Engineer: The target is a MaoC family dehydratase from Chloroflexota: MRVGETLMTLEDMQRYVDTEAPPHVVHVERELVQRFVDAVQDPNPLWTDEQYAGATRWKGTIVPPYMFCALMTITKYSPETGVIPLPAPNIPLPRRNVLEGEETWEFFEPLRVGDVITSRVRLSDVKVRAGRLGEMFILTYEAESVNQRGELVARSSNTIVNY

The starting design is a 90-residue minibinder: MTEEERAALAAALEKRREQILALKRKMGAYMNEEAEDSPSSRLPFKVRIKTFRIPDDDDDDDDDDDEEEAGRRGFRFAVVVTIEPLDDDE

Where do they meet?

Analyst: The binder's first helix lies across target R35, F36, V40, P65 and Y66. The following loop passes target R57 and W58, and a binder strand pairs with the target strand around E103 to F107. All structures and binding effects here are computed, with no laboratory measurement behind them.

Engineer: Take E36M. In the binder's loop, E36 only grazes target R57. Is the predicted effect beneficial, detrimental or neutral?

Analyst: Beneficial. M36 rests against target A55 and T56, probably because a flexible, nonpolar side chain suits those small residues better than a carboxylate does. This becomes the best design so far, and variants build on it.

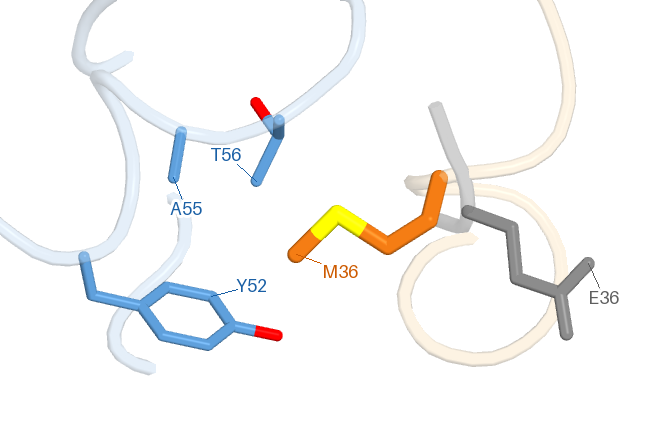
E36M beside target Y52, A55 and T56, with the old side chain gray, the new one orange and target residues blue. Here and below, any dashes link polar atoms that lie close in one sampled model; the text follows the consensus of the predictions, so the two can differ.

Engineer: What does L13E+M31L+R42K do to predicted affinity? Binder helix residue L13 contacts target F36 and V40, and M31 contacts target W58 and P65. Binder loop residue R42 engages target R57, F108 and E109.

Analyst: It lowers it sharply. E13 has no stable contact, L31 adds target W47, and K42 loses target F108. A charge facing a hydrophobic patch makes L13E a suspect, though the substitutions are not separated here.

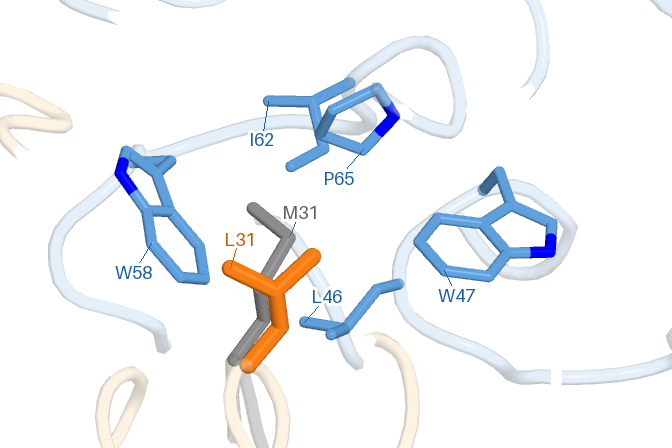
M31L with target L46, W47, W58, I62 and P65.

Engineer: Binder P39 brushes target R57. On the binder's strand, F45 and V47 pack against target F107 and form backbone hydrogen bonds to the target strand, and F45 also reaches target P65. Suppose I claim P39N+F45N+V47A binds better.

Analyst: I disagree; it is predicted to bind worse. N39 loses contact, while N45 and A47 only skim the target, without those hydrogen bonds. Removing hydrophobic bulk may loosen the strand pairing.

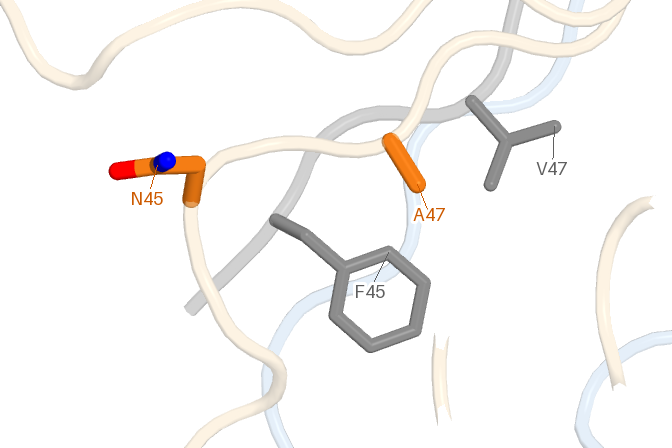
V47A and F45N, with the old binder laid onto the new pose and no target residue near enough to draw.

Engineer: Binder S41, in the loop, has a backbone hydrogen bond to target W58 and another hydrogen bond to target E109. Which label fits S41W?

Analyst: Strongly detrimental, in the prediction. W41 makes neither bond and scarcely meets target R57 and W58. The position seems to need a small polar side chain.

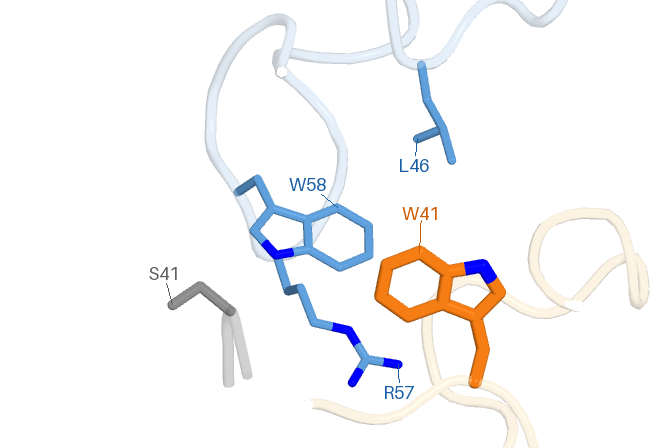
S41W near target L46, R57 and W58, with the old binder laid onto the new pose.

Engineer: And R42K alone? Binder R42 bonds to target R57 through the backbone, lies against target F108 and forms a salt bridge with target E109. What happens to affinity?

Analyst: Predicted affinity falls, though less than with L13E+M31L+R42K. K42 keeps only the backbone bond. Both lysine variants lose target F108, suggesting that arginine's broad, flat tip offers packing that charge alone cannot replace.

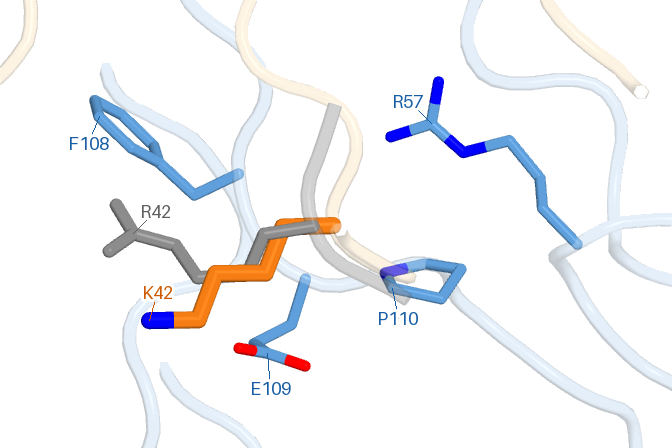
R42K with target R57, F108, E109 and P110.

Engineer: Binder loop residue L43 nestles against target R57 and W58 and pairs its backbone with target F108. Would you agree that L43D binds better?

Analyst: No, it is expected to bind far worse. D43 retains only a faint contact with target R57. A short, charged side chain probably cannot settle against the tryptophan, and the backbone pairing goes too.

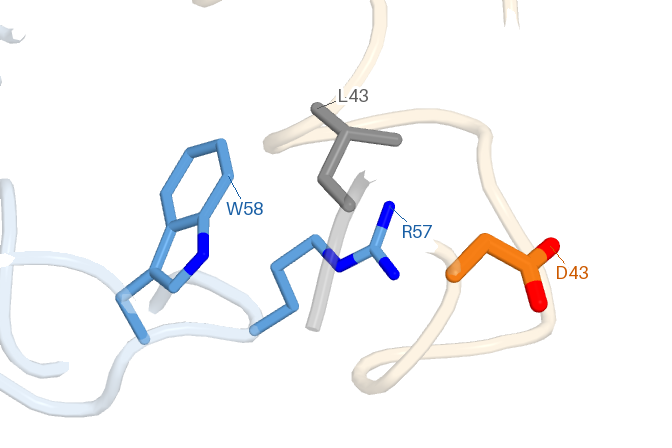
L43D with target R57 and W58.

Engineer: How would you label S40Y+S41V+F45Y? Binder S40 has a backbone hydrogen bond to target R57, S41 bonds to target W58 and E109, and F45 contacts target P65 and F107.

Analyst: Heavily detrimental, as modelled. Y45 holds on to target F107, but Y40 and V41 have no lasting contacts. Losing the serines' bonds is the likelier cause, though all the changes come together.

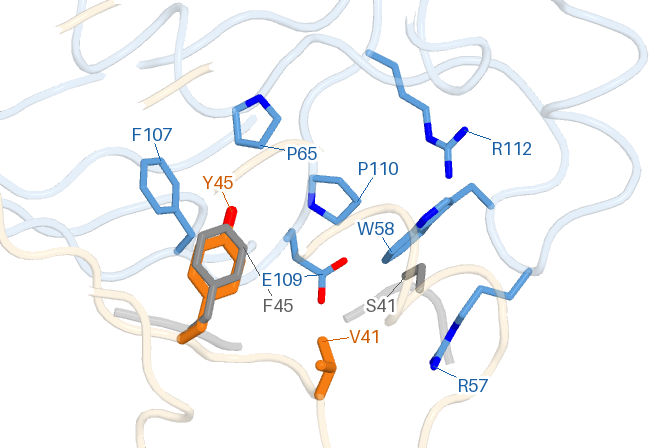
F45Y and S41V with target R57, W58, P65, F107, E109, P110 and R112.

Engineer: How does affinity respond to L13I+M27R+E34D? On the binder's first helix, L13 meets target F36 and V40, M27 meets target P65, Y66 and F107, and E34 has a backbone bond to target R57.

Analyst: The computed affinity drops steeply. No reliable bound arrangement emerges, so there are no new contacts to read. Arginine may be unwelcome on the nonpolar surface under binder M27, but that is conjecture.

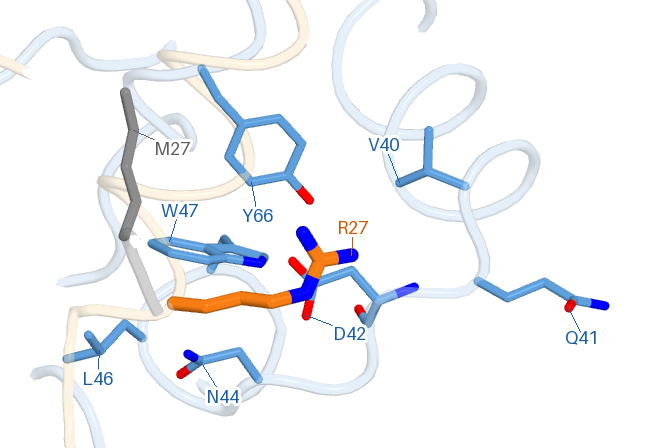
M27R near target V40, Q41, D42, N44, L46, W47 and Y66, with the variant laid onto the earlier design's pose.

Engineer: S41V alone replaces the binder serine that bonds to target W58 and E109. Say I call it a better binder.

Analyst: I disagree; the prediction is far worse. V41 loses both bonds, as tryptophan does. Valine is much smaller, so the hydroxyl, or serine's freedom to fit this loop, probably matters beyond size.

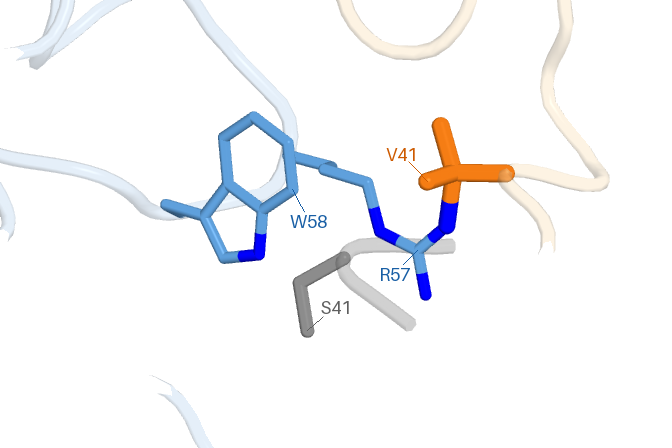
S41V near target R57 and W58, with the old binder laid onto the new pose.

Engineer: Which label goes with M27F+V47D+R48E? Binder M27 contacts target P65, Y66 and F107, and V47 contacts target W105 and F107. Binder strand residue R48 lies on target T104 and forms a salt bridge with target E102.

Analyst: Severely detrimental by prediction, with the binder's placement left uncertain. Plausibly E48 repels target E102 and D47 puts charge against an aromatic ring. The effect of F27 cannot be separated out.

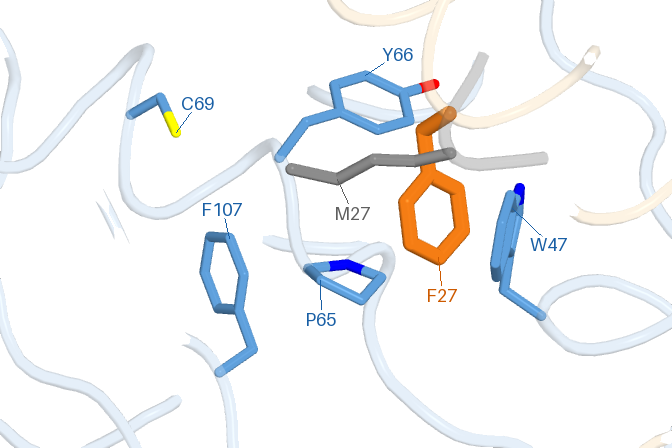
M27F with target W47, P65, Y66, C69 and F107.

Engineer: What does M1Q+N32S+L86D do to affinity? Binder M1 contacts target E31 and R35, and helix residue N32 bonds to target N44 and touches target L46. Near the binder's tail, L86 covers target E106 and F108.

Analyst: It lowers the predicted affinity. S32 preserves the bond to target N44 but not the packing, and Q1 and D86 disengage. The loss may reflect less nonpolar contact around the interface's rim.

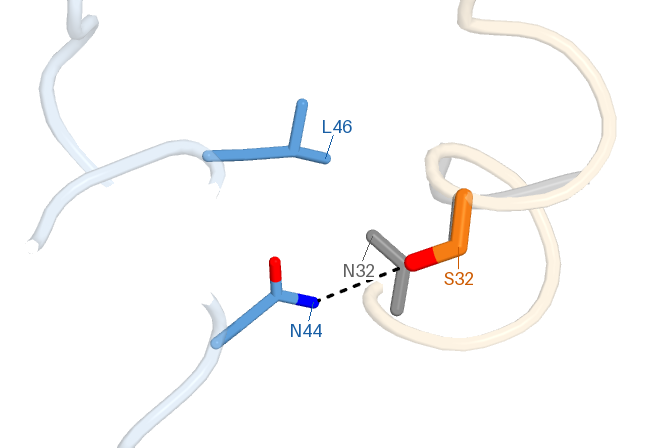
N32S with target N44 and L46.

Engineer: Binder loop residue S38 only brushes target R57. I claim S38W binds better. Do you agree?

Analyst: No, it is modelled as worse. W38 gains no real contact, while binder S41 loses its bond to target W58 and binder M36 leaves target A55. The bulky ring may disturb the loop.

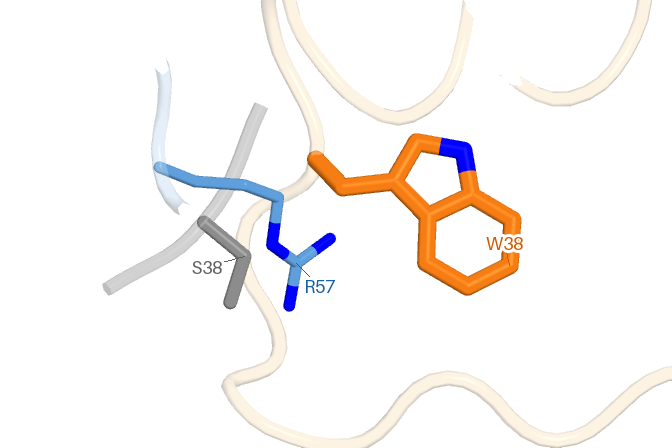
S38W with target R57.

Engineer: Is L23W+S38T+L86Y beneficial, detrimental or neutral? Binder helix residue L23 sits on target Y66 and C69, S38 grazes target R57, and L86 contacts target E106 and F108.

Analyst: Strongly detrimental, says the prediction. W23 keeps the same partners, T38 has none, and Y86 keeps only target F108. Binder S41 also loses target E109. Crowding is possible, but these contacts do not fully explain so large a drop.

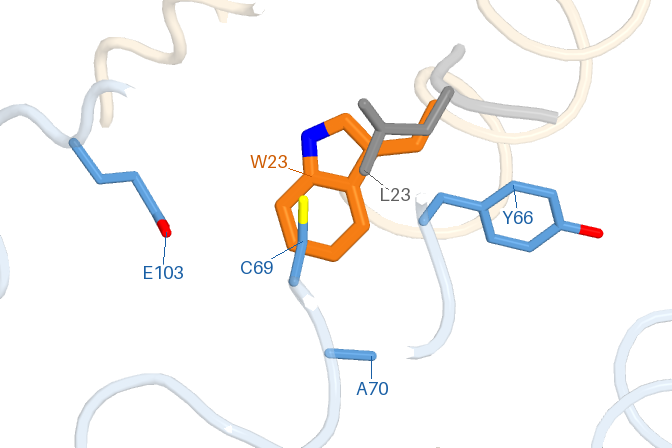
L23W with target Y66, C69, A70 and E103.

Engineer: Where does R16E+E69R+L86D take affinity? Binder helix residue R16 forms salt bridges with target E100 and E103. E69, in the binder's second helix, has no regular partner, and L86 contacts target E106 and F108.

Analyst: Far down, in the model. E16 just grazes target A70, and R69 and D86 make no stable contact. Both new carboxylates replace residues that faced target glutamates, so repulsion is a reasonable inference.

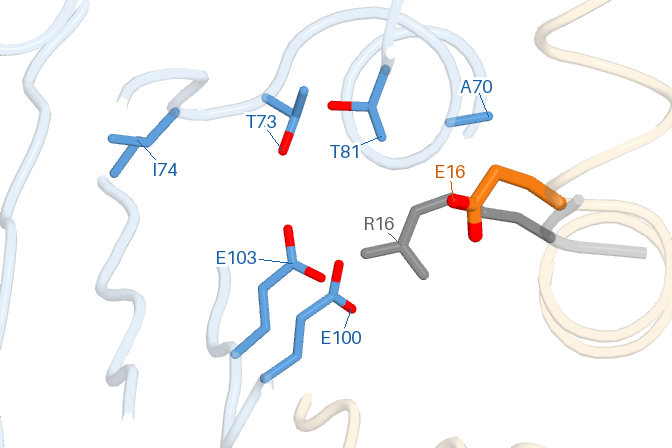
R16E with target A70, T73, I74, T81, E100 and E103.

Engineer: Binder helix residue K24 bonds to the backbone of target V40 and lies against target D42 and Y66. Binder P39 skims target R57, and R42 engages target R57, F108 and E109. Is K24V+P39Q+R42V a better binder?

Analyst: No, it is predicted to be much worse, and its position on the target is unresolved. Valines lack the reach and charge of lysine and arginine, which could cost anchors on both helix and loop.

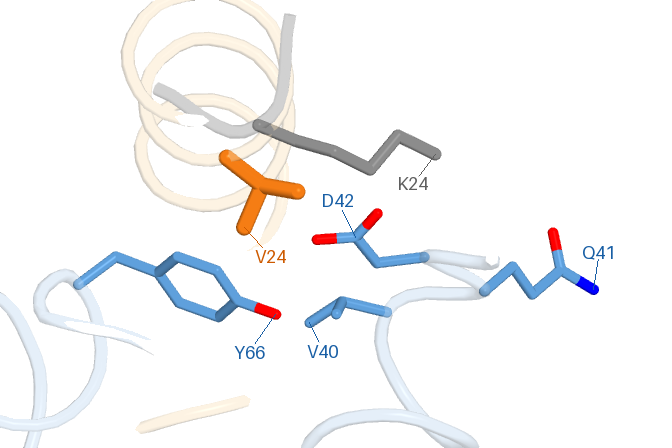
K24V with target V40, Q41, D42 and Y66.

Engineer: Give me a label for L43P. Binder L43 packs against target R57 and W58, with its backbone bonded to target F108.

Analyst: The predicted effect is very detrimental. P43 only brushes target R57, W58 and F107. Proline has no backbone NH to donate, but aspartate also loses the pairing, so leucine's packing probably helps hold the backbone in place.

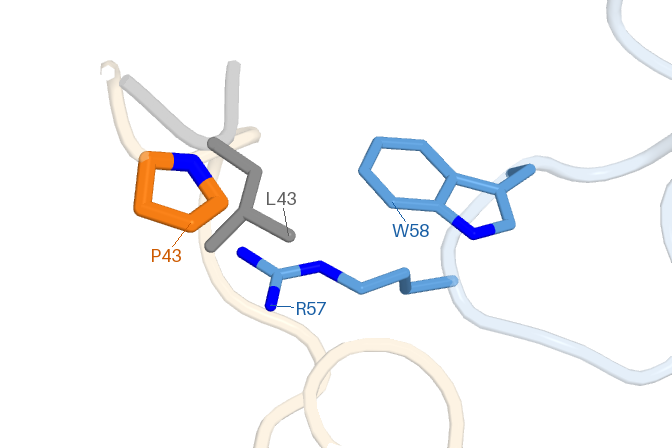
L43P with target R57 and W58.

Engineer: What does E34Q+P39D+E67V do to affinity? Binder E34 has a backbone bond to target R57, P39 grazes that residue, and E67, in the binder's second helix, has no regular partner.

Analyst: It raises the predicted affinity and becomes the best design so far. Q34 keeps the backbone bond, D39 lightly meets target R57 and K59, and V67 stays off the interface. Binder M31 gains target W47. Aspartate may suit those basic neighbors, but the contacts do not settle which substitution helps.

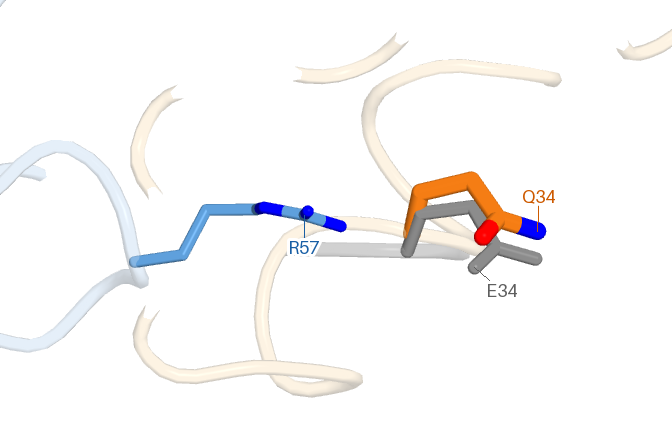
E34Q with target R57.

Engineer: Which design is best overall?

Analyst: The one carrying E34Q+E36M+P39D+E67V, predicted to bind far better than the start, with a confidently modelled interface: MTEEERAALAAALEKRREQILALKRKMGAYMNEQAMDSDSSRLPFKVRIKTFRIPDDDDDDDDDDDVEEAGRRGFRFAVVVTIEPLDDDE

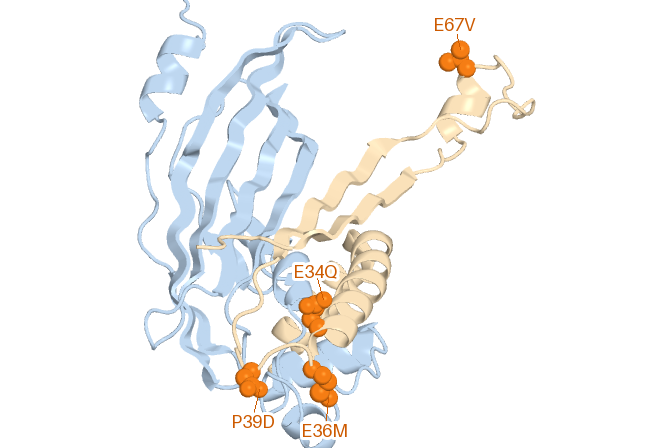
The final complex, with the target pale blue, the binder pale orange and side chains that differ from the start as orange spheres.

Engineer: So what does this target want from a binder?

Analyst: The clearest preferences in the predictions lie in the binder's loop: methionine at 36 against target A55 and T56, serine at 41 bonding to target W58 and E109, arginine at 42 over target F108, and leucine at 43 against target W58.

Combined substitutions give less certain guidance elsewhere. They favor hydrophobic binder residues at 13 and 27 on the helix, 45 and 47 on the strand, and 86, covering target F36, V40, P65, Y66, F107 and F108. They also favor positive charge at binder 16, 24 and 48, facing target E103, D42 and E102.

The predictions argue against tryptophan at binder 38, tryptophan or valine at 41, lysine at 42, and aspartate or proline at 43. More tentatively, they discourage charges on the hydrophobic patches and carboxylates facing the target's acidic strand.